A tryptophan on one of the target's helices lay at the edge of the binding site, which also took in neighbouring helical residues and part of a β-sheet. The target was the bacterial coenzyme PQQ synthesis protein D (PqqD), and the binder was a 125-residue nanobody. All structures and binding effects reported here came from computational models and are not experimental findings.

Target sequence: MKNKTKTRKLSANYMDIVFIKNADIQWRVKENGIVEVDMVNKGFFNSIAQKFFHRPRVSHIALDKYGTTLWLALDGTATVNDVLEKMKEAFPEEQDKMLNRVVQFLTTLESWKFISR

Starting nanobody sequence: QVQLVESGGGSVQAGGSLRLSCAASGQISSIYQMGWFRQAPGKEREGVAALLTPGFMTYYADSVKGRFTVSLDNAKNTVYLQMNSLKPEDTALYYCAAGVGRDPITIRPGAYAYWGQGTQVTVSA

Co-folded model of the target and the binder:
Amino acid sequence: MKNKTKTRKLSANYMDIVFIKNADIQWRVKENGIVEVDMVNKGFFNSIAQKFFHRPRVSHIALDKYGTTLWLALDGTATVNDVLEKMKEAFPEEQDKMLNRVVQFLTTLESWKFISR
Amino acid sequence: QVQLVESGGGSVQAGGSLRLSCAASGQISSIYQMGWFRQAPGKEREGVAALLTPGFMTYYADSVKGRFTVSLDNAKNTVYLQMNSLKPEDTALYYCAAGVGRDPITIRPGAYAYWGQGTQVTVSA
């Protein structure tokens, strides 16, 4: 049997996190409205291409319409729940799966050090 | 234990468009990113485009930016490459590939474990 205190902690904790864009990440909004993010390959010095070509590179990564909306919602004060609500507003036909998508993308961005909590 | 089948190749005049498809089957839940690669005769295989699966993020080679668009239909487990404003330089055998490691998004072939057999794209002047 699970007690209510444990359930309340689990249900609230992640959704209240405020993720902050890493200030070192360069990014821009392109003319077509899509966000482009610069990824410096410093954490990837073990890549085969880096070792063989002597070229640490900046990769210019395009976010799609979902990634763009999510990235722009990270304003320094928005909680995960706030970001989720914005995504549901922007893409009402995909609401059923939006929580999983938001969590997956935020987890990816955090693991790549694009954002932190 | 991922199978990839490309389709949609063909011949087109410069300035034209083609849409390639890549159907994935097998252990597709293990796929972290999908990529498109191409190889022209006498040249090394080069990366064209990649996307993450769930599809929030894409990456393009400089030579195709603004002309090519990669997309994913999760319901069909199919990745598309929409190729617009095609040039003779785009002529190549195009491959679909799947990466299962958690590497950041990339068009480097070494991050990709599974490969299709390719579909030919020919662009005439």

Residues were numbered sequentially along each chain, without an antibody numbering scheme. In the starting model, the binder's CDR2 and CDR3 loops both met that tryptophan, target Trp112, and CDR2 also formed backbone hydrogen bonds with target Ala62 and Asp64. Each variant was built on the running best, initially the starting design, and compared with it.

The first variant, Phe56Tyr, added a hydroxyl to a CDR2 ring that lay against target Tyr66, Gly67, Arg101 and Phe105, while its backbone bonded to that of target Asp64. Predicted affinity went down, and the substitution was not kept. No reliable pose was obtained, so the cause was uncertain, although a hydroxyl can be costly to bury.

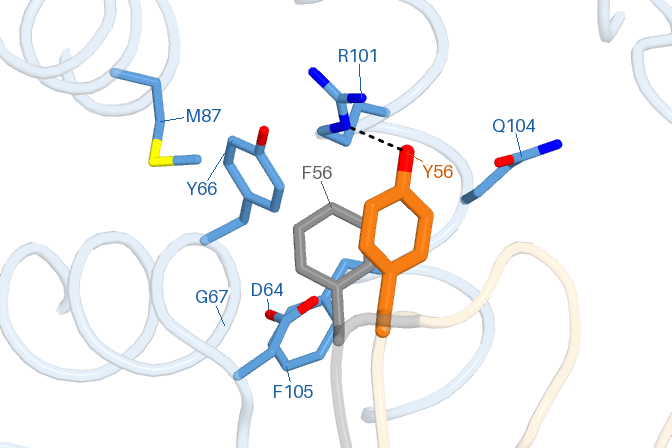
Phe56Tyr is shown with target Asp64, Tyr66, Gly67, Arg101 and Phe105, with the old side chain in gray, the new one in orange and target residues in blue. Each close-up shows one of several predicted models, with close polar atoms joined by dashes; the text follows the consensus of the predictions, so the two can differ.

Pro104His replaced a CDR3 proline that rested on target Met39 and Trp112. It likely made the nanobody a looser binder than the running best and was set aside. The variant could not be placed with confidence. Proline may have suited this nonpolar patch because it is compact and stiffens the loop, properties that histidine lacks.

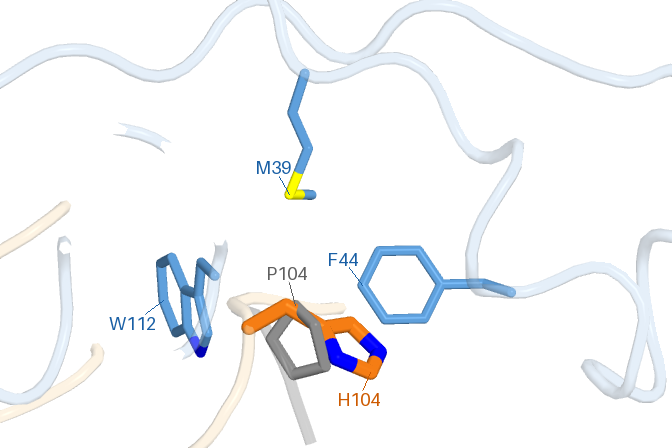
Pro104His, overlaid on the earlier design's pose, is shown with target Met39, Phe44 and Trp112.

Pro54Asn and Pro104Asn were made together, removing a CDR2 proline that touched target Gln104 and the CDR3 proline on target Met39 and Trp112. The pair probably left the nanobody binding less tightly, and neither was retained. The pose was again uncertain. The loss could not be assigned to either substitution, though it was consistent with a preference for proline over polar residues at binder position 104.

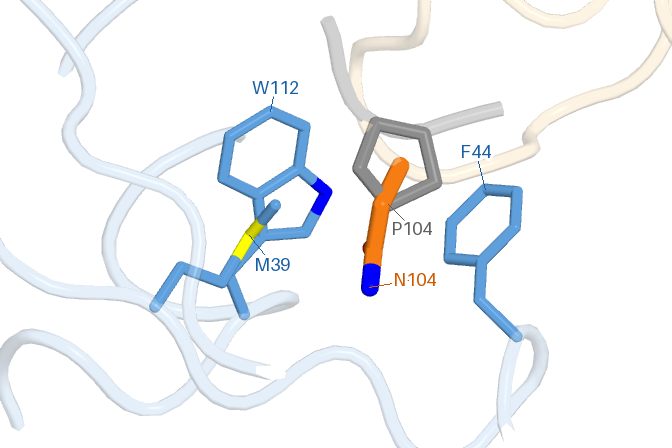
Pro104Asn is shown with target Met39, Phe44 and Trp112.

Asp103Glu lengthened an acidic CDR3 side chain that only grazed target Trp112. Following this substitution, the complex showed improved predicted binding, and the variant became the running best. Glutamate had the same marginal contact as aspartate, so the contacts did not explain the gain.

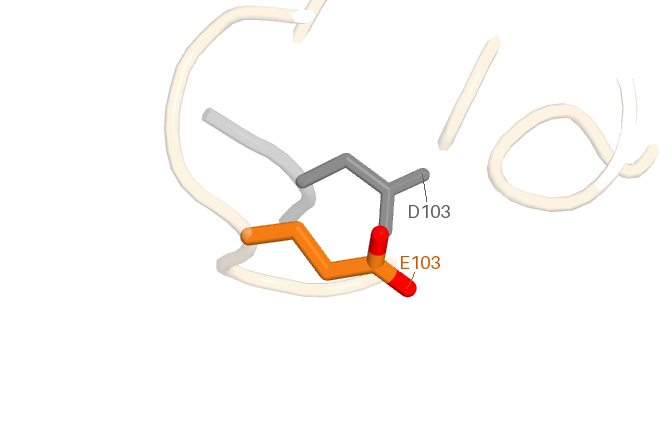
Asp103Glu is shown with no target residue near enough to be drawn.

Ile28Met and Glu103Thr combined a change at a CDR1 residue lacking stable target contact with removal of the acid at the fringe of target Trp112. Predicted affinity for this variant fell, and Glu103 stayed. Met28 made no lasting contact, and Thr103 still only brushed the tryptophan. Loss of the charge may have mattered, but the two substitutions were not separated.

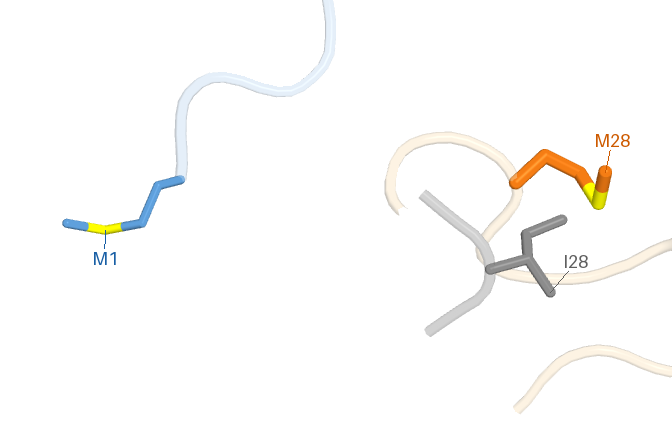
Ile28Met is shown with target Met1.

Phe56Tyr was then made on the Glu103 background, where the phenylalanine contacted target Tyr66, Arg101 and Phe105 and bonded through its backbone to target Asp64. It likely loosened binding relative to the running best and was not adopted. Tyr56 kept the backbone bond and the contact with target Phe105 but lost those with Tyr66 and Arg101. In this setting the ring appeared to sit less snugly, with no new hydrogen bond to compensate.

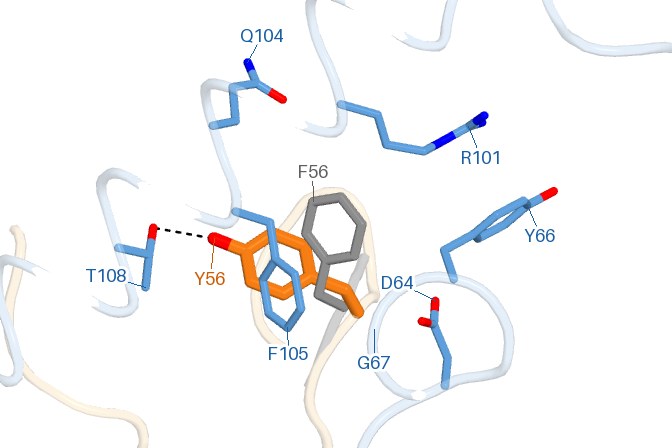
Phe56Tyr is shown with target Asp64, Tyr66, Arg101, Gln104 and Phe105.

Arg102Ile put a branched hydrophobic residue in place of a CDR3 arginine that scarcely reached target Trp112. It probably left the nanobody binding about as tightly, and the running best was unchanged. Ile102 packed against target Thr108, while binder Tyr32 gave up its packing on target Trp112 to touch and hydrogen-bond with Thr108. These gains and losses may have offset each other.

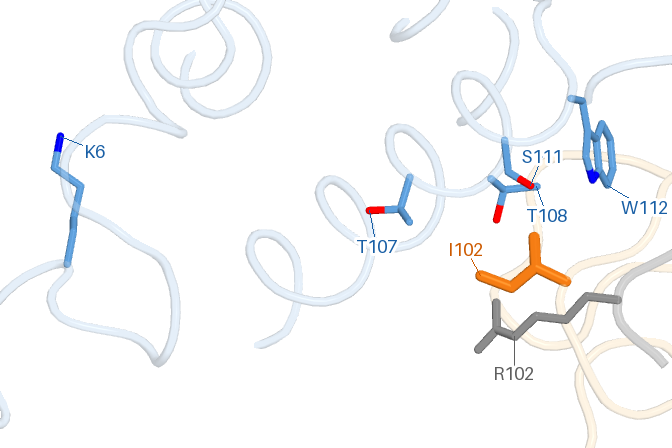
Arg102Ile is shown with target Thr107, Thr108, Ser111 and Trp112.

Met34Trp enlarged a CDR1 residue that had no persistent contact with the target. Afterwards, the modelled complex showed essentially unchanged binding, and the substitution was not carried forward. The tryptophan also stayed out of the interface, which probably accounted for the neutral result.

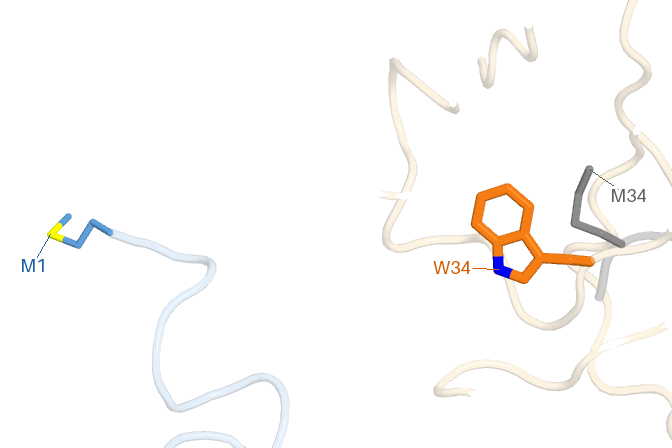
Met34Trp is shown with target Met1.

Ile105Leu moved the branch point of a CDR3 side chain that packed on target Ile61 and Trp112. Predicted affinity dropped, so isoleucine was retained. Leucine reached the same partners, and binder Met57 even gained contact with target Phe114. The contacts therefore did not account for the loss, although isoleucine's β-branched shape may have fitted more closely.

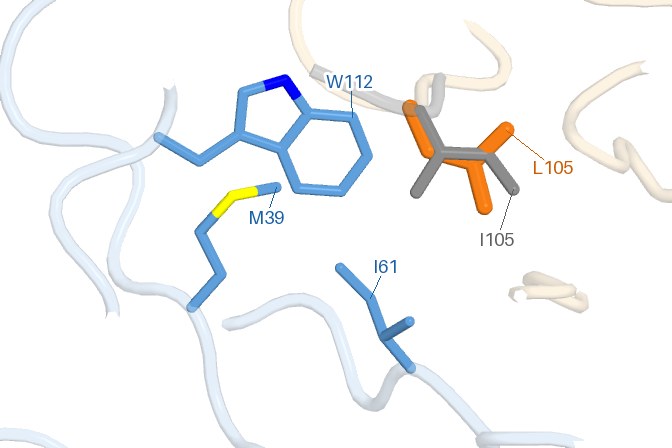
Ile105Leu is shown with target Met39, Ile61 and Trp112.

Phe56Val removed the CDR2 ring that lay on target Tyr66, Arg101 and Phe105, next to the backbone bond with target Asp64. It likely made the nanobody a much looser binder than the running best and was discarded. No dependable pose emerged. Valine was presumably too short to cover the helical surface that an aromatic ring could reach.

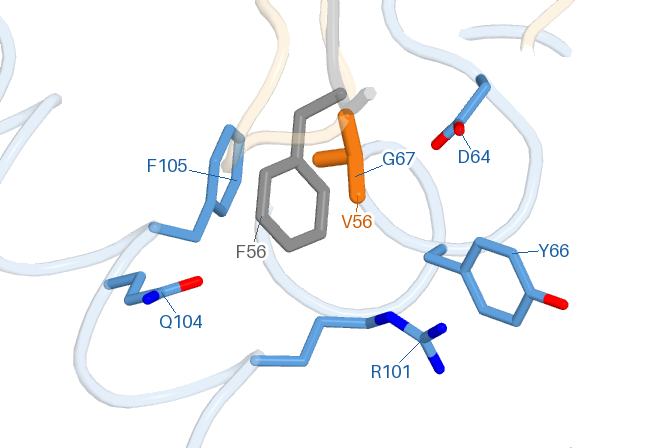
Phe56Val is shown with target Asp64, Tyr66, Gly67, Arg101 and Phe105.

Ile105Asn introduced an amide where the CDR3 isoleucine met target Ile61 and Trp112. It probably left the nanobody binding far less tightly and was not kept. The model gave no trustworthy placement. A polar group seemed poorly matched to these hydrophobic neighbours, and the penalty exceeded that for leucine.

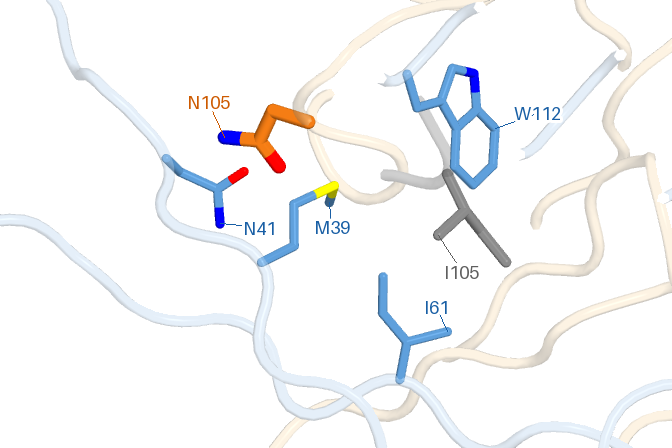
Ile105Asn, overlaid on the earlier design's pose, is shown with target Met39, Asn41, Ile61 and Trp112.

Leu52Tyr placed an aromatic ring at a CDR2 position whose leucine lay against target Trp112. Following the substitution, predicted binding was severely impaired, and leucine remained. The variant had no well-defined pose. The larger, more rigid tyrosine may have crowded the space beside the tryptophan.

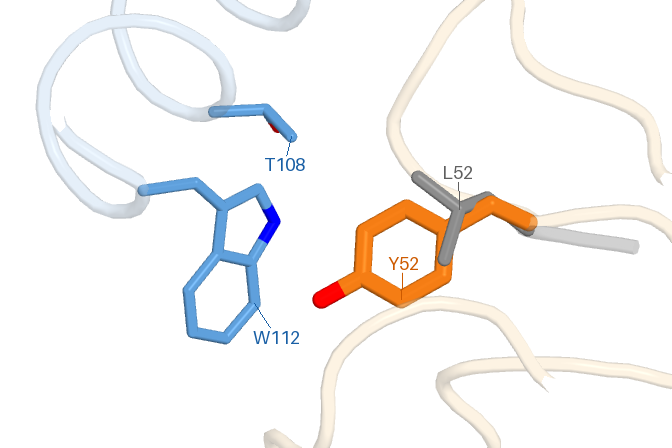
Leu52Tyr is shown with target Thr108 and Trp112.

Phe56Tyr and Tyr59Gln were combined in CDR2. In the running best, Phe56 touched target Tyr66, Arg101 and Phe105 and bonded to the Asp64 backbone, while Tyr59 lay on target Ser59 and His60. Predicted affinity went up, and both substitutions entered the running best. Gln59 hydrogen-bonded to target Ser59 and packed on target Ile61. Tyr56 kept its backbone bond, added hydrogen bonds to target Asp64 and Gln104, and packed on Gln104 and Phe105.

Because Phe56Tyr alone had been unfavorable on this background, the gain apparently required Gln59, whose flexible amide may have suited the partly polar strand. Tyr59Gln was not tested alone, so it remained unclear whether Tyr56 contributed.

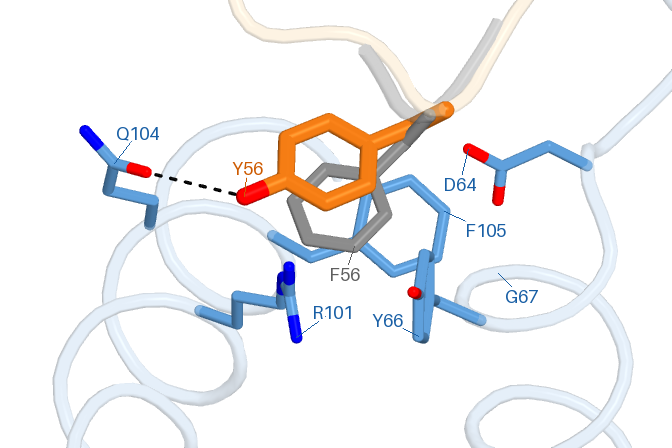
Phe56Tyr is shown with target Asp64, Tyr66, Arg101, Gln104 and Phe105.

Tyr56Phe and Ile105Tyr removed the hydroxyl from the CDR2 residue that engaged target Asp64, Gln104 and Phe105, and enlarged the CDR3 residue on target Ile61 and Trp112. Together they likely made the nanobody a much looser binder, and neither was carried forward. The pose shifted, and Tyr105 made no stable contact. Phe56 kept only its backbone–backbone hydrogen bond and packed on target Tyr66, Gly67, Arg101 and Phe105. Binder Arg102 gained hydrogen bonds to target Thr108 and Trp112, while binder Tyr32 lost its packing on Trp112. Excess bulk at position 105 was a plausible cause, but it was not isolated.

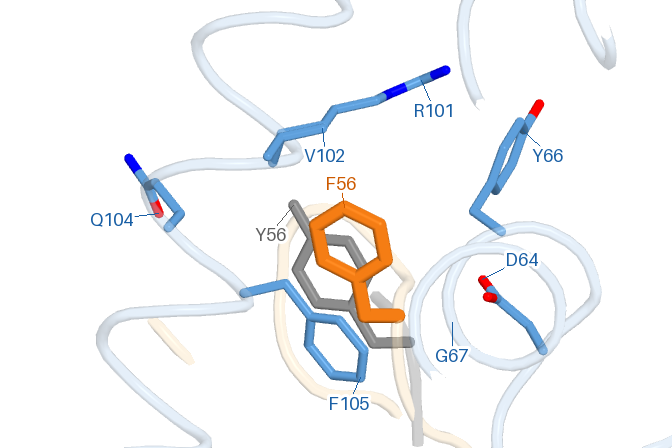
Tyr56Phe is shown with target Asp64, Tyr66, Gly67, Arg101 and Phe105.

Pro54Phe replaced a CDR2 proline that, in the running best, no longer held steady contact with the target. It probably left the nanobody binding more tightly, and the variant became the running best. Phe54 packed on target Gln104 and Thr108, and binder Met57 gained contact with target Phe114, although binder Tyr56 lost its hydrogen bond to target Gln104. The ring appeared to cover helical surface that proline had left open.

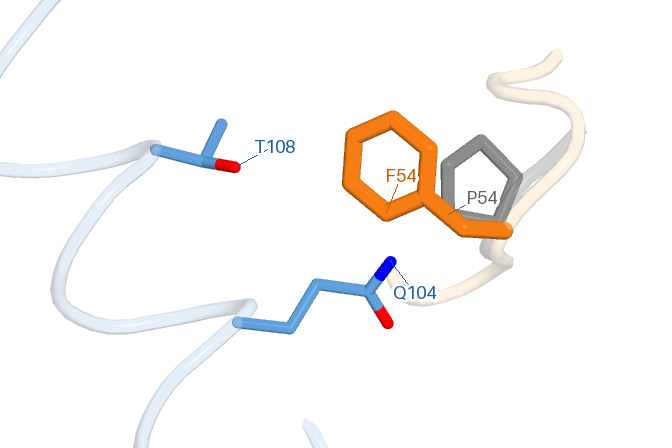
Pro54Phe is shown with target Gln104 and Thr108.

This variant was the best design overall, carrying Pro54Phe, Phe56Tyr, Tyr59Gln and Asp103Glu. Its interface was modelled with confidence, and its predicted binding was far better than that of the starting design.

Final nanobody sequence: QVQLVESGGGSVQAGGSLRLSCAASGQISSIYQMGWFRQAPGKEREGVAALLTFGYMTQYADSVKGRFTVSLDNAKNTVYLQMNSLKPEDTALYYCAAGVGREPITIRPGAYAYWGQGTQVTVSA

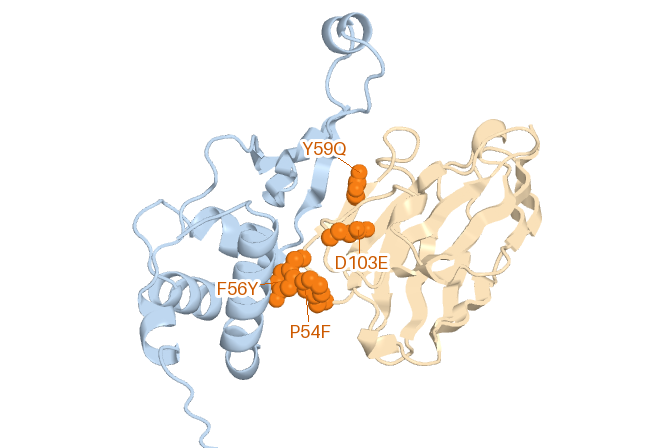
The whole final complex is shown with the target in pale blue, the binder in pale orange and the side chains that differ from the start as orange spheres.

Taken together, the predictions favored a closely fitted, largely nonpolar surround for target Trp112, supplied by binder Tyr32, Leu52, Met57, Pro104 and Ile105. Met57, which was never varied, also reached target Ile61, Leu63, Phe105 and Phe114. Along the target strand and adjoining loop, the preferred design had backbone hydrogen bonds from binder Thr58 to Ala62 and from binder Tyr56 to Asp64, with binder Gln59 bonding to Ser59.

On the target helices, the models favored aromatic rings: binder Phe54 over Gln104 and Thr108, and binder position 56 over Tyr66, Arg101 and Phe105. Tyrosine at 56 was favorable only in the company of Gln59, and glutamate was preferred to aspartate at binder position 103 for reasons the contacts did not reveal. The predictions argued against a small side chain at binder position 56, a bulky ring at 52, polar replacements for Pro104, and departures from isoleucine at 105, even to leucine.